Engineer: The target is a pyridoxamine 5'-phosphate oxidase N-terminal domain-containing protein from Actinomycetes: MAEHIDDATARFLGGVMPVIVGTRRRNGTVKLNPAWYEFRDGHFWLNSWRGAYWLAHVERERQATLLFVDPQDMYRVVHVEAGLVRTATEAAGAHMDRLSHRYRGEPYRARFPQQRVVIELAPRSVRSTLDRPSVRSTLDRPSVRSTLDPR

The starting nanobody is: EVQLVESGGGLVQPGGSLRLSCAASRFIFLFYTMYWVRQAPGKGLEWVSEIAALDGETKYPDSVKGRFTISRDNAKNTLYLQMNSLRPEDTAVYYCAAAFGENSGGDIEFIQYRGQGTLVTVSS

Folding the sequences together gives this model.
Amino acid sequence: MAEHIDDATARFLGGVMPVIVGTRRRNGTVKLNPAWYEFRDGHFWLNSWRGAYWLAHVERERQATLLFVDPQDMYRVVHVEAGLVRTATEAAGAHMDRLSHRYRGEPYRARFPQQRVVIELAPRSVRSTLDRPSVRSTLDRPSVRSTLDPR
Amino acid sequence: EVQLVESGGGLVQPGGSLRLSCAASRFIFLFYTMYWVRQAPGKGLEWVSEIAALDGETKYPDSVKGRFTISRDNAKNTLYLQMNSLRPEDTAVYYCAAAFGENSGGDIEFIQYRGQGTLVTVSS
Repeated sequence: MAEHIDDATARFLGGVMPVIVGTRRRNGTVKLNPAWYEFRDGHFWLNSWRGAYWLAHVERERQATLLFVDPQDMYRVVHVEAGLVRTATEAAGAHMDRLSHRYRGEPYRARFPQQRVVIELAPRSVRSTLDRPSVRSTLDRPSVRSTLDPR
Repeated sequence: EVQLVESGGGLVQPGGSLRLSCAASRFIFLFYTMYWVRQAPGKGLEWVSEIAALDGETKYPDSVKGRFTISRDNAKNTLYLQMNSLRPEDTAVYYCAAAFGENSGGDIEFIQYRGQGTLVTVSS
């Protein structure tokens, strides 16, 4: 079903960073939502609440665009077109607690009466710049300095 | 450390208006959905308004819809609540709060940051 994600990309996605989730409104415009996620078992696991617009978009379109930019190197980017596998309310509070710990170092505490929802997304296509030289490597190329030296 | 500082509370007569401000610092304001929540004397916290990260879409509960307007100035890292047609039941401590992205739905326990609050008293 899902496209295979190679080991280097999986290691990148295992880091703690925001995902930008792109979804489509009924009028065709795009909504962007920064979110927490976990990459596990080849899938992306997100959490939201029943009233969130981006969740409604995902449920209607059964897909979302995911963008990851390395916070330490803006030229390291992973772009995923993902398909909706399922949503679930069972254990969704515990899932949010795990995400909260992962991103904030604090457990999720007592709940107000919002219905939490787990969103499982599977990659359908992946594009990545992770195998390219970094900007710093390019700017600091030995060939420029070597040209000046070997005389 | 993240800071949220509310201001603008005070005493106002029923039917009056008040504008609250919340100065935010030490986080990327644009990526956070901002909230106003309130706590009336002897009551639990109540979600009052939400303005989404990035696109600024707003949501209100029926209790304040049409009377309260949330807004944000992303250039100044400032959140506002314009409260019109105030009623005695709007008396509360009002808190500014923030959560990453449109993911919380006003769940106070998920809201990552909350200020110290500003008191609004609506009384004759």

Analyst: Every structure and binding effect discussed here is computed rather than measured.

Engineer: The first round makes the binder swaps F100G, N103D and D107S, all in CDR3. What happens?

Analyst: F100 lies against target P18, P34, A35 and W36. N103 hydrogen-bonds to target N33, P34, W54 and R116, and D107 to target Y108. The swaps are predicted to be very damaging, and no reliable pose emerges. Glycine removes an entire aromatic side chain, a plausible cause, though the other swaps may contribute.

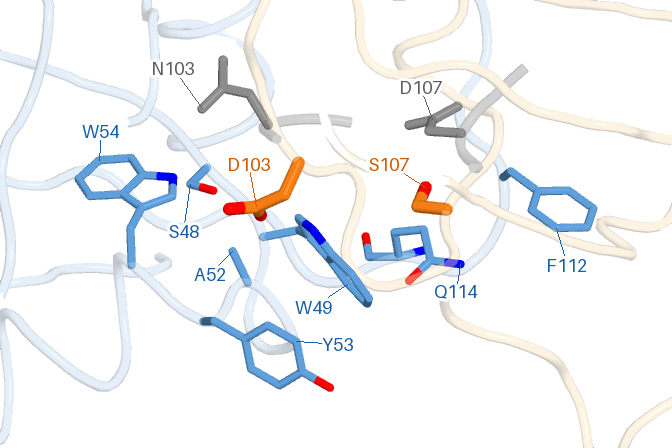
Binder swaps N103D and D107S are laid onto the earlier pose, with old side chains gray, new ones orange, and target residues including W49, W54 and F112 blue. Only one of the repeated predictions is pictured each time, with dashes for its possible hydrogen bonds; a bond that most other predictions lack is treated as absent in the text.

Engineer: With the start still the parent sequence, what about L54F, E102F and E109S?

Analyst: L54, in CDR2, touches target L32 and P34. In CDR3, E102 forms a salt bridge with target K31, and E109 rests along target R109 to R111. This is a much poorer predicted binder, with no dependable placement. Crowding by the rings or loss of negative charge could be responsible.

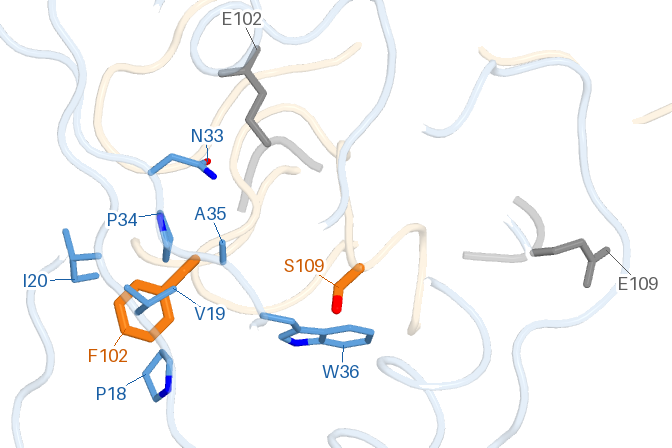
E102F and E109S are overlaid on the earlier pose with target P18, N33, P34 and W36.

Engineer: How do E102L and Q112E fare?

Analyst: Besides pairing with target K31, E102 bonds through its backbone to target N33. Q112, late in CDR3, touches target R104. The pair is expected to enhance affinity, and this becomes the parent sequence. The pose shifts: L102 nestles against target N33, A35 and W54 and makes a backbone hydrogen bond with P34. E112 meets target W36, R104 and Y108, its backbone bonding to R104. Leucine may suit the partly nonpolar surface, and glutamate the nearby arginine, but neither swap is isolated.

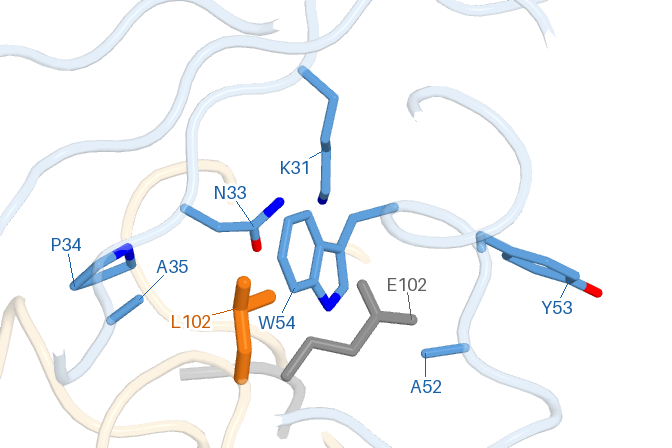
E102L is shown among target K31, N33, P34, A35 and W54.

Engineer: On that new parent, what do D55Q and I108V do?

Analyst: D55, in CDR2, forms salt bridges with target R25 and K31, while I108, in CDR3, only grazes target F112. The result is a large predicted loss. Q55 bonds to the backbone of target V30 and L32, and V108 just brushes target R111. Binder E109 also loses a salt bridge to target R116. Removing an acid beside a basic patch is the likely cost.

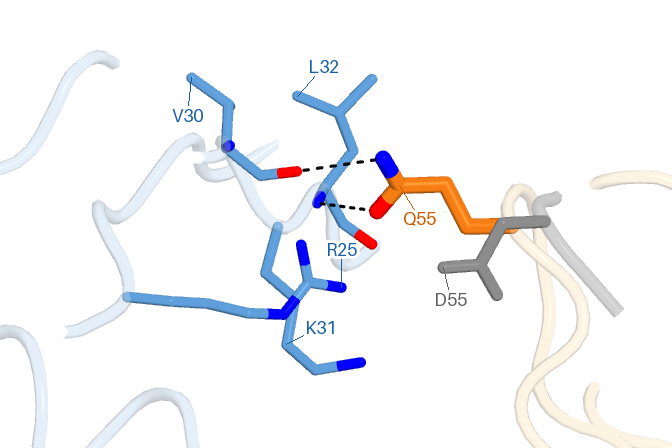
D55Q appears beside target R25, V30, K31 and L32.

Engineer: What comes of K59F with F100V?

Analyst: K59, in CDR2, leans on target Y53, and F100 covers the patch around target P34 and W36. Together the swaps are predicted to destabilize the complex severely, leaving its geometry uncertain. Valine is hydrophobic but may be too short to replace the ring. The part played by K59F is unknown.

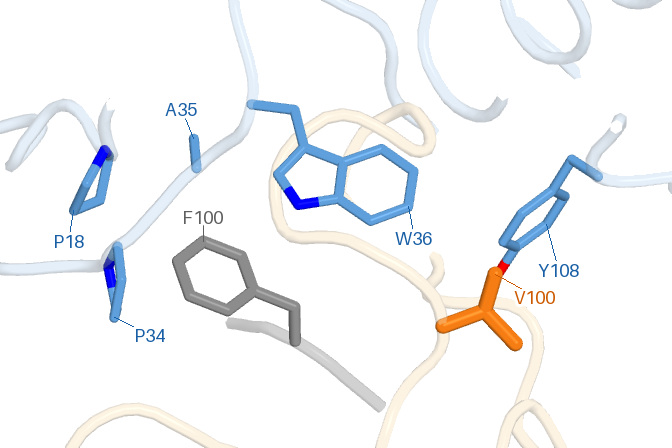
F100V is placed on the earlier pose with target P18, P34, W36 and Y108.

Engineer: And L54F, L102M and Y113Q together?

Analyst: L54 runs along target L32 to P34, L102 contacts target N33, A35 and W54, and Y113 in CDR3 hydrogen-bonds to target R104. Affinity is expected to fall sharply. With no trustworthy pose, contacts cannot say which swap is responsible.

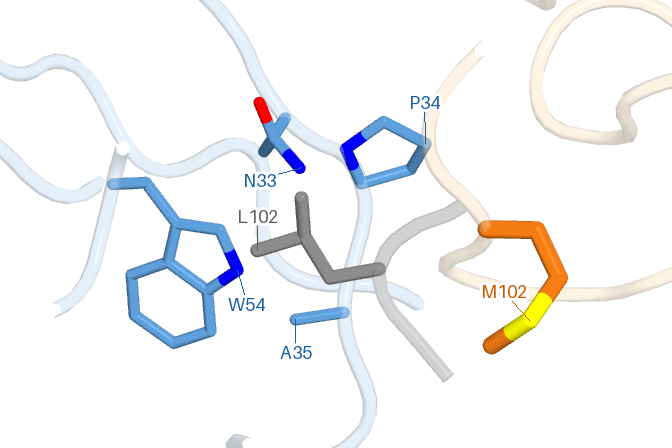
L102M is drawn with target N33, P34, A35 and W54.

Engineer: Suppose Y113Q comes with F100A instead.

Analyst: That alters both the tyrosine bonded to target R104 and the ring over target P18 and P34 to W36. The predicted loss is large, and no clear binding arrangement appears. Alanine probably leaves that nonpolar patch poorly covered, although losing the tyrosine could matter too.

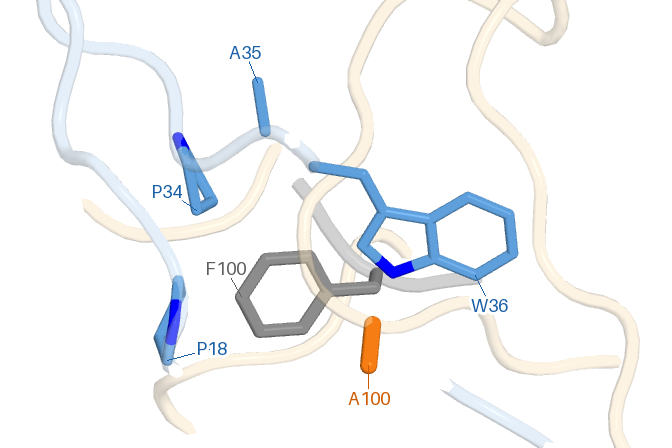
F100A is seen with target P18, P34, A35 and W36.

Engineer: The next round pairs F31V with F100P. How does it compare?

Analyst: F31, in CDR1, touches target I20 and P34, sharing the latter with binder F100. This variant is a far poorer predicted binder and cannot be placed with confidence. Both rings leave the same patch, and proline may also distort CDR3.

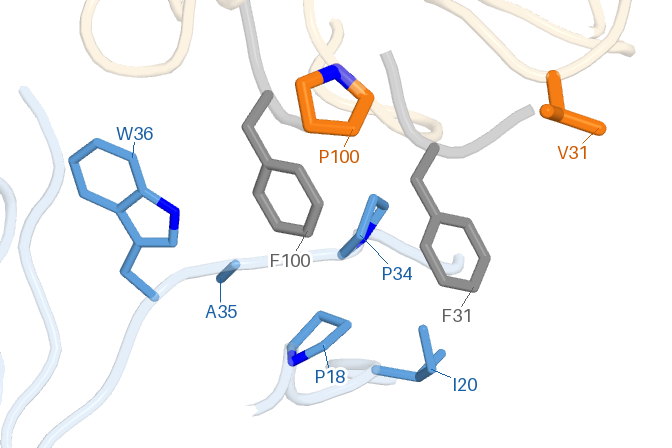
F100P and F31V are shown with target P18, I20, P34 and W36.

Engineer: What about L54F with N103D?

Analyst: L54 borders target L32 to P34. In this parent, N103 sits against target W36, M96 and Y108, with its backbone bonded to Y108 and R116. The combination is predicted to be highly damaging and yields no settled pose. Burying a charge among those nonpolar side chains could be costly, as could the extra bulk at binder position 54.

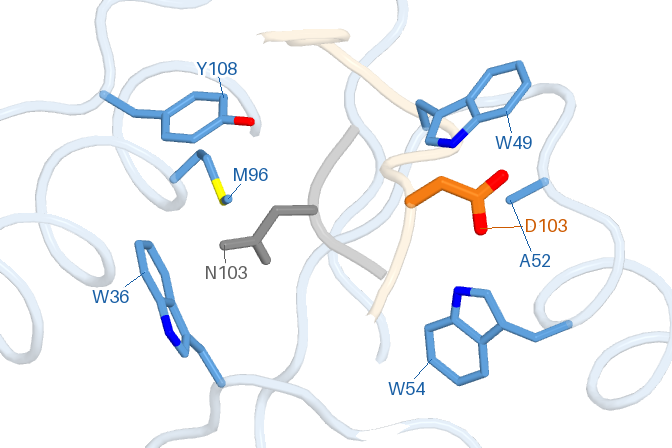
N103D is superimposed on the earlier pose with target W36, W54, M96 and Y108.

Engineer: What is the effect of F31Y and G105S?

Analyst: F31 meets target I20 and P34, while G105, in CDR3, hardly reaches target W49. These swaps are expected to reduce affinity. Y31 touches target P18 and P34 but no longer I20, S105 rests on target W49, and binder E109 and E112 lose hydrogen bonds. A hydroxyl may suit the hydrophobic patch poorly, or serine may restrict a loop shape that glycine allows.

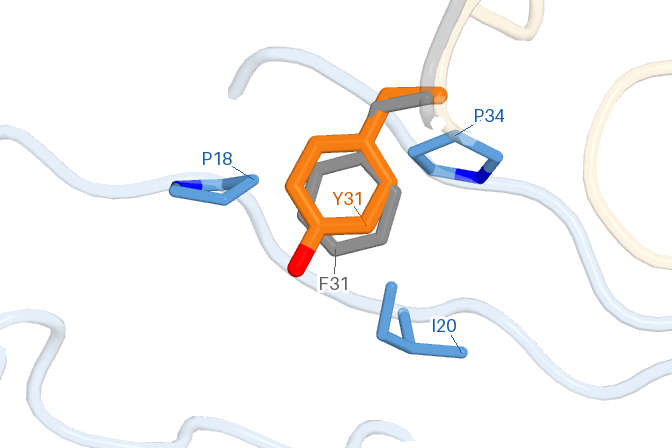
F31Y appears with target P18, I20 and P34.

Engineer: How does a round with F31V, I108M and F110Y turn out?

Analyst: Only F31 is firmly engaged, at target I20 and P34. I108 skims target F112, and F110 in CDR3 has no lasting contact in this parent. The swaps are predicted to destabilize the complex greatly, with no credible pose. Shrinking F31 is a reasonable suspect, but the others could reshape CDR3.

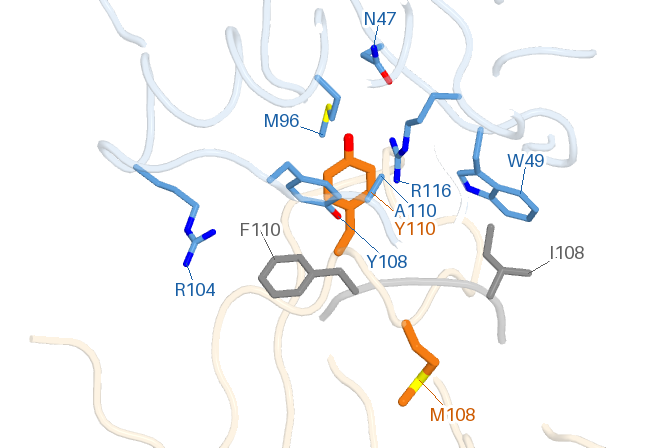
F110Y and I108M are laid onto the earlier pose with target W49, M96, Y108 and R116.

Engineer: And I28N, L102P and I108L?

Analyst: I28, in CDR1, makes no consistent contact, and I108 is marginal, whereas the backbone of L102 bonds to that of target P34. A heavy loss is predicted, and the pose is unresolved. Proline lacks an amide hydrogen and constrains the chain, so it could disrupt that pairing.

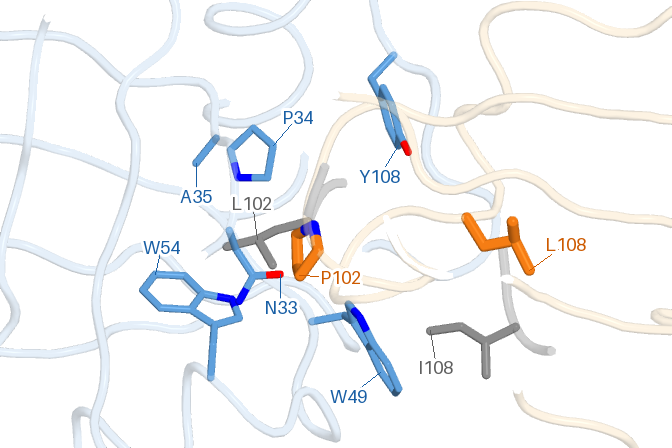
L102P and I108L are overlaid on the earlier pose with target N33, P34, W54 and Y108.

Engineer: What follows from E57D and L102W?

Analyst: E57, in CDR2, pairs with target R25 and K31, and L102 fits beside target N33 to A35 and W54. This is a poorer predicted binder. D57 keeps the salt bridges and adds target Y53. W102 still touches target N33 and W54 but loses A35 and the P34 bond, while binder E112 sheds contacts too. Tryptophan may be too bulky for the loop to seat well.

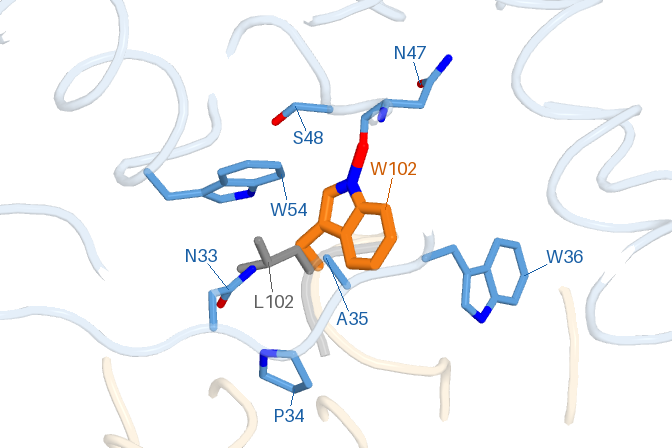
L102W is drawn among target N33, P34, A35 and W54.

Engineer: The parent sequence is still the one from round three. What do D55Q, L102E and I108V do to it?

Analyst: D55 pairs with target R25 and K31, L102 lies by target N33, A35 and W54, and I108 grazes target F112. The set is predicted to be advantageous and becomes the parent sequence. Q55 bonds to the backbone of target V30 and L32, and V108 has no stable contact. E102 regains its salt bridge to target K31, touches W54, and hydrogen-bonds with N33, W49 and Y53.

This differs from the round four variant only at binder position 102, so glutamate there turns a large predicted loss into a gain. It probably supplies the charge near target K31 that D55Q removes.

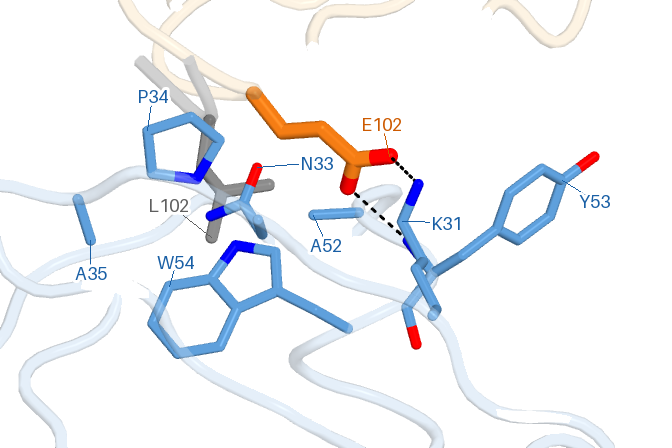
L102E is shown with target K31, N33, Y53 and W54.

Engineer: From there, how do A53F, E57A and F110Q fare?

Analyst: A53, in CDR2, touches target P34, E57 pairs with target R25 and K31, and F110 now rests on target Y108. The swaps are expected to reduce affinity. F53 reaches target N33 and P34, while binder L54 loses target L32 and P34. A57 disengages, and Q110 contacts target Y108 and A110. The lost salt bridges and a displaced L54 may outweigh the additions.

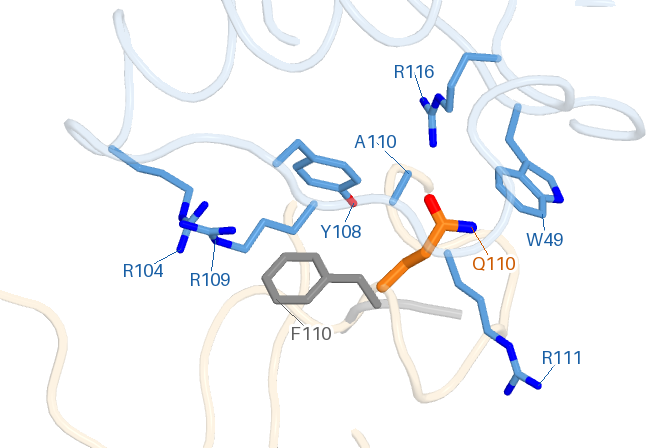
F110Q appears with target R104, Y108, A110 and R116.

Engineer: What about L54F with E109D?

Analyst: L54 sits against target I20, L32 and P34, and E109 against target R111. The outcome is a predicted loss. F54 keeps those neighbors and adds target N33, while D109 adds target A110 and a bond to the R111 backbone. However, binder F31 loses target I20, so the larger ring may crowd that patch. Every variant with L54F is a poorer predicted binder, though none carries it alone.

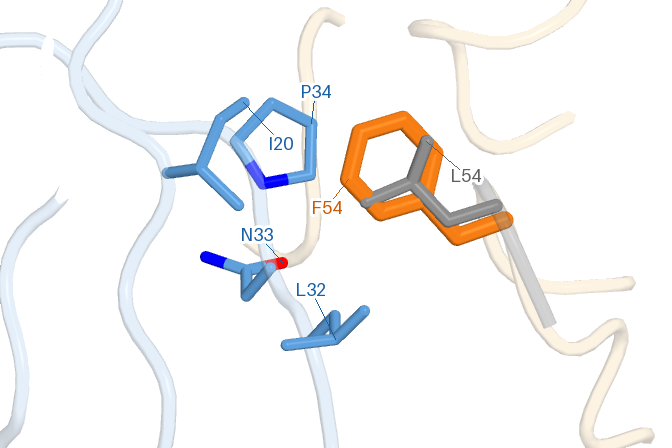
L54F is seen beside target I20, L32, N33 and P34.

Engineer: Which design ranks best overall?

Analyst: The round fourteen design, a far better predicted binder than the start, from which it differs by D55Q, I108V and Q112E: EVQLVESGGGLVQPGGSLRLSCAASRFIFLFYTMYWVRQAPGKGLEWVSEIAALQGETKYPDSVKGRFTISRDNAKNTLYLQMNSLRPEDTAVYYCAAAFGENSGGDVEFIEYRGQGTLVTVSS

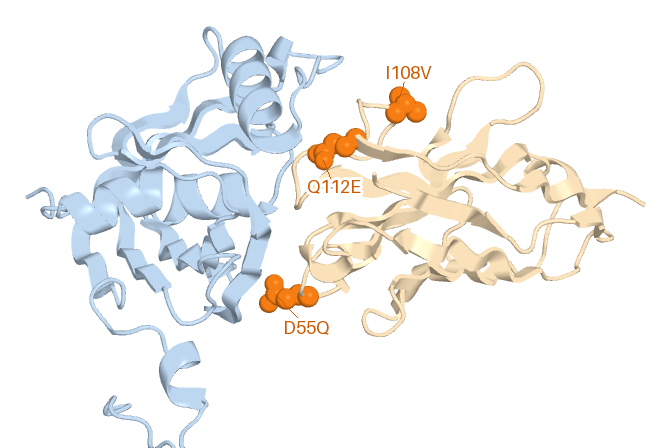
The whole final complex shows the target in pale blue and the binder in pale orange, with the side chains changed by D55Q, I108V and Q112E as orange spheres.

Engineer: So what does this target want from a binder?

Analyst: The predictions favor hydrophobic cover for target P18, I20 and P34 to W36, supplied by phenylalanines at binder positions 31 and 100, leucine at 54 and a small alanine at 53. For target R25 and K31, they favor binder E57 backed by an acid at 55 or 102. The best combination is E102 with Q55, whose amide bonds to the target backbone. They also favor neutral binder N103 by target M96 and Y108, and binder E112 by target W36, R104 and Y108.

They argue against shrinking binder F31 or F100, putting large rings at 53, 54 or 102, placing proline at 100 or 102, charging 103, or leaving both 55 and 102 neutral. Because the swaps come in groups, most of these preferences remain inferences.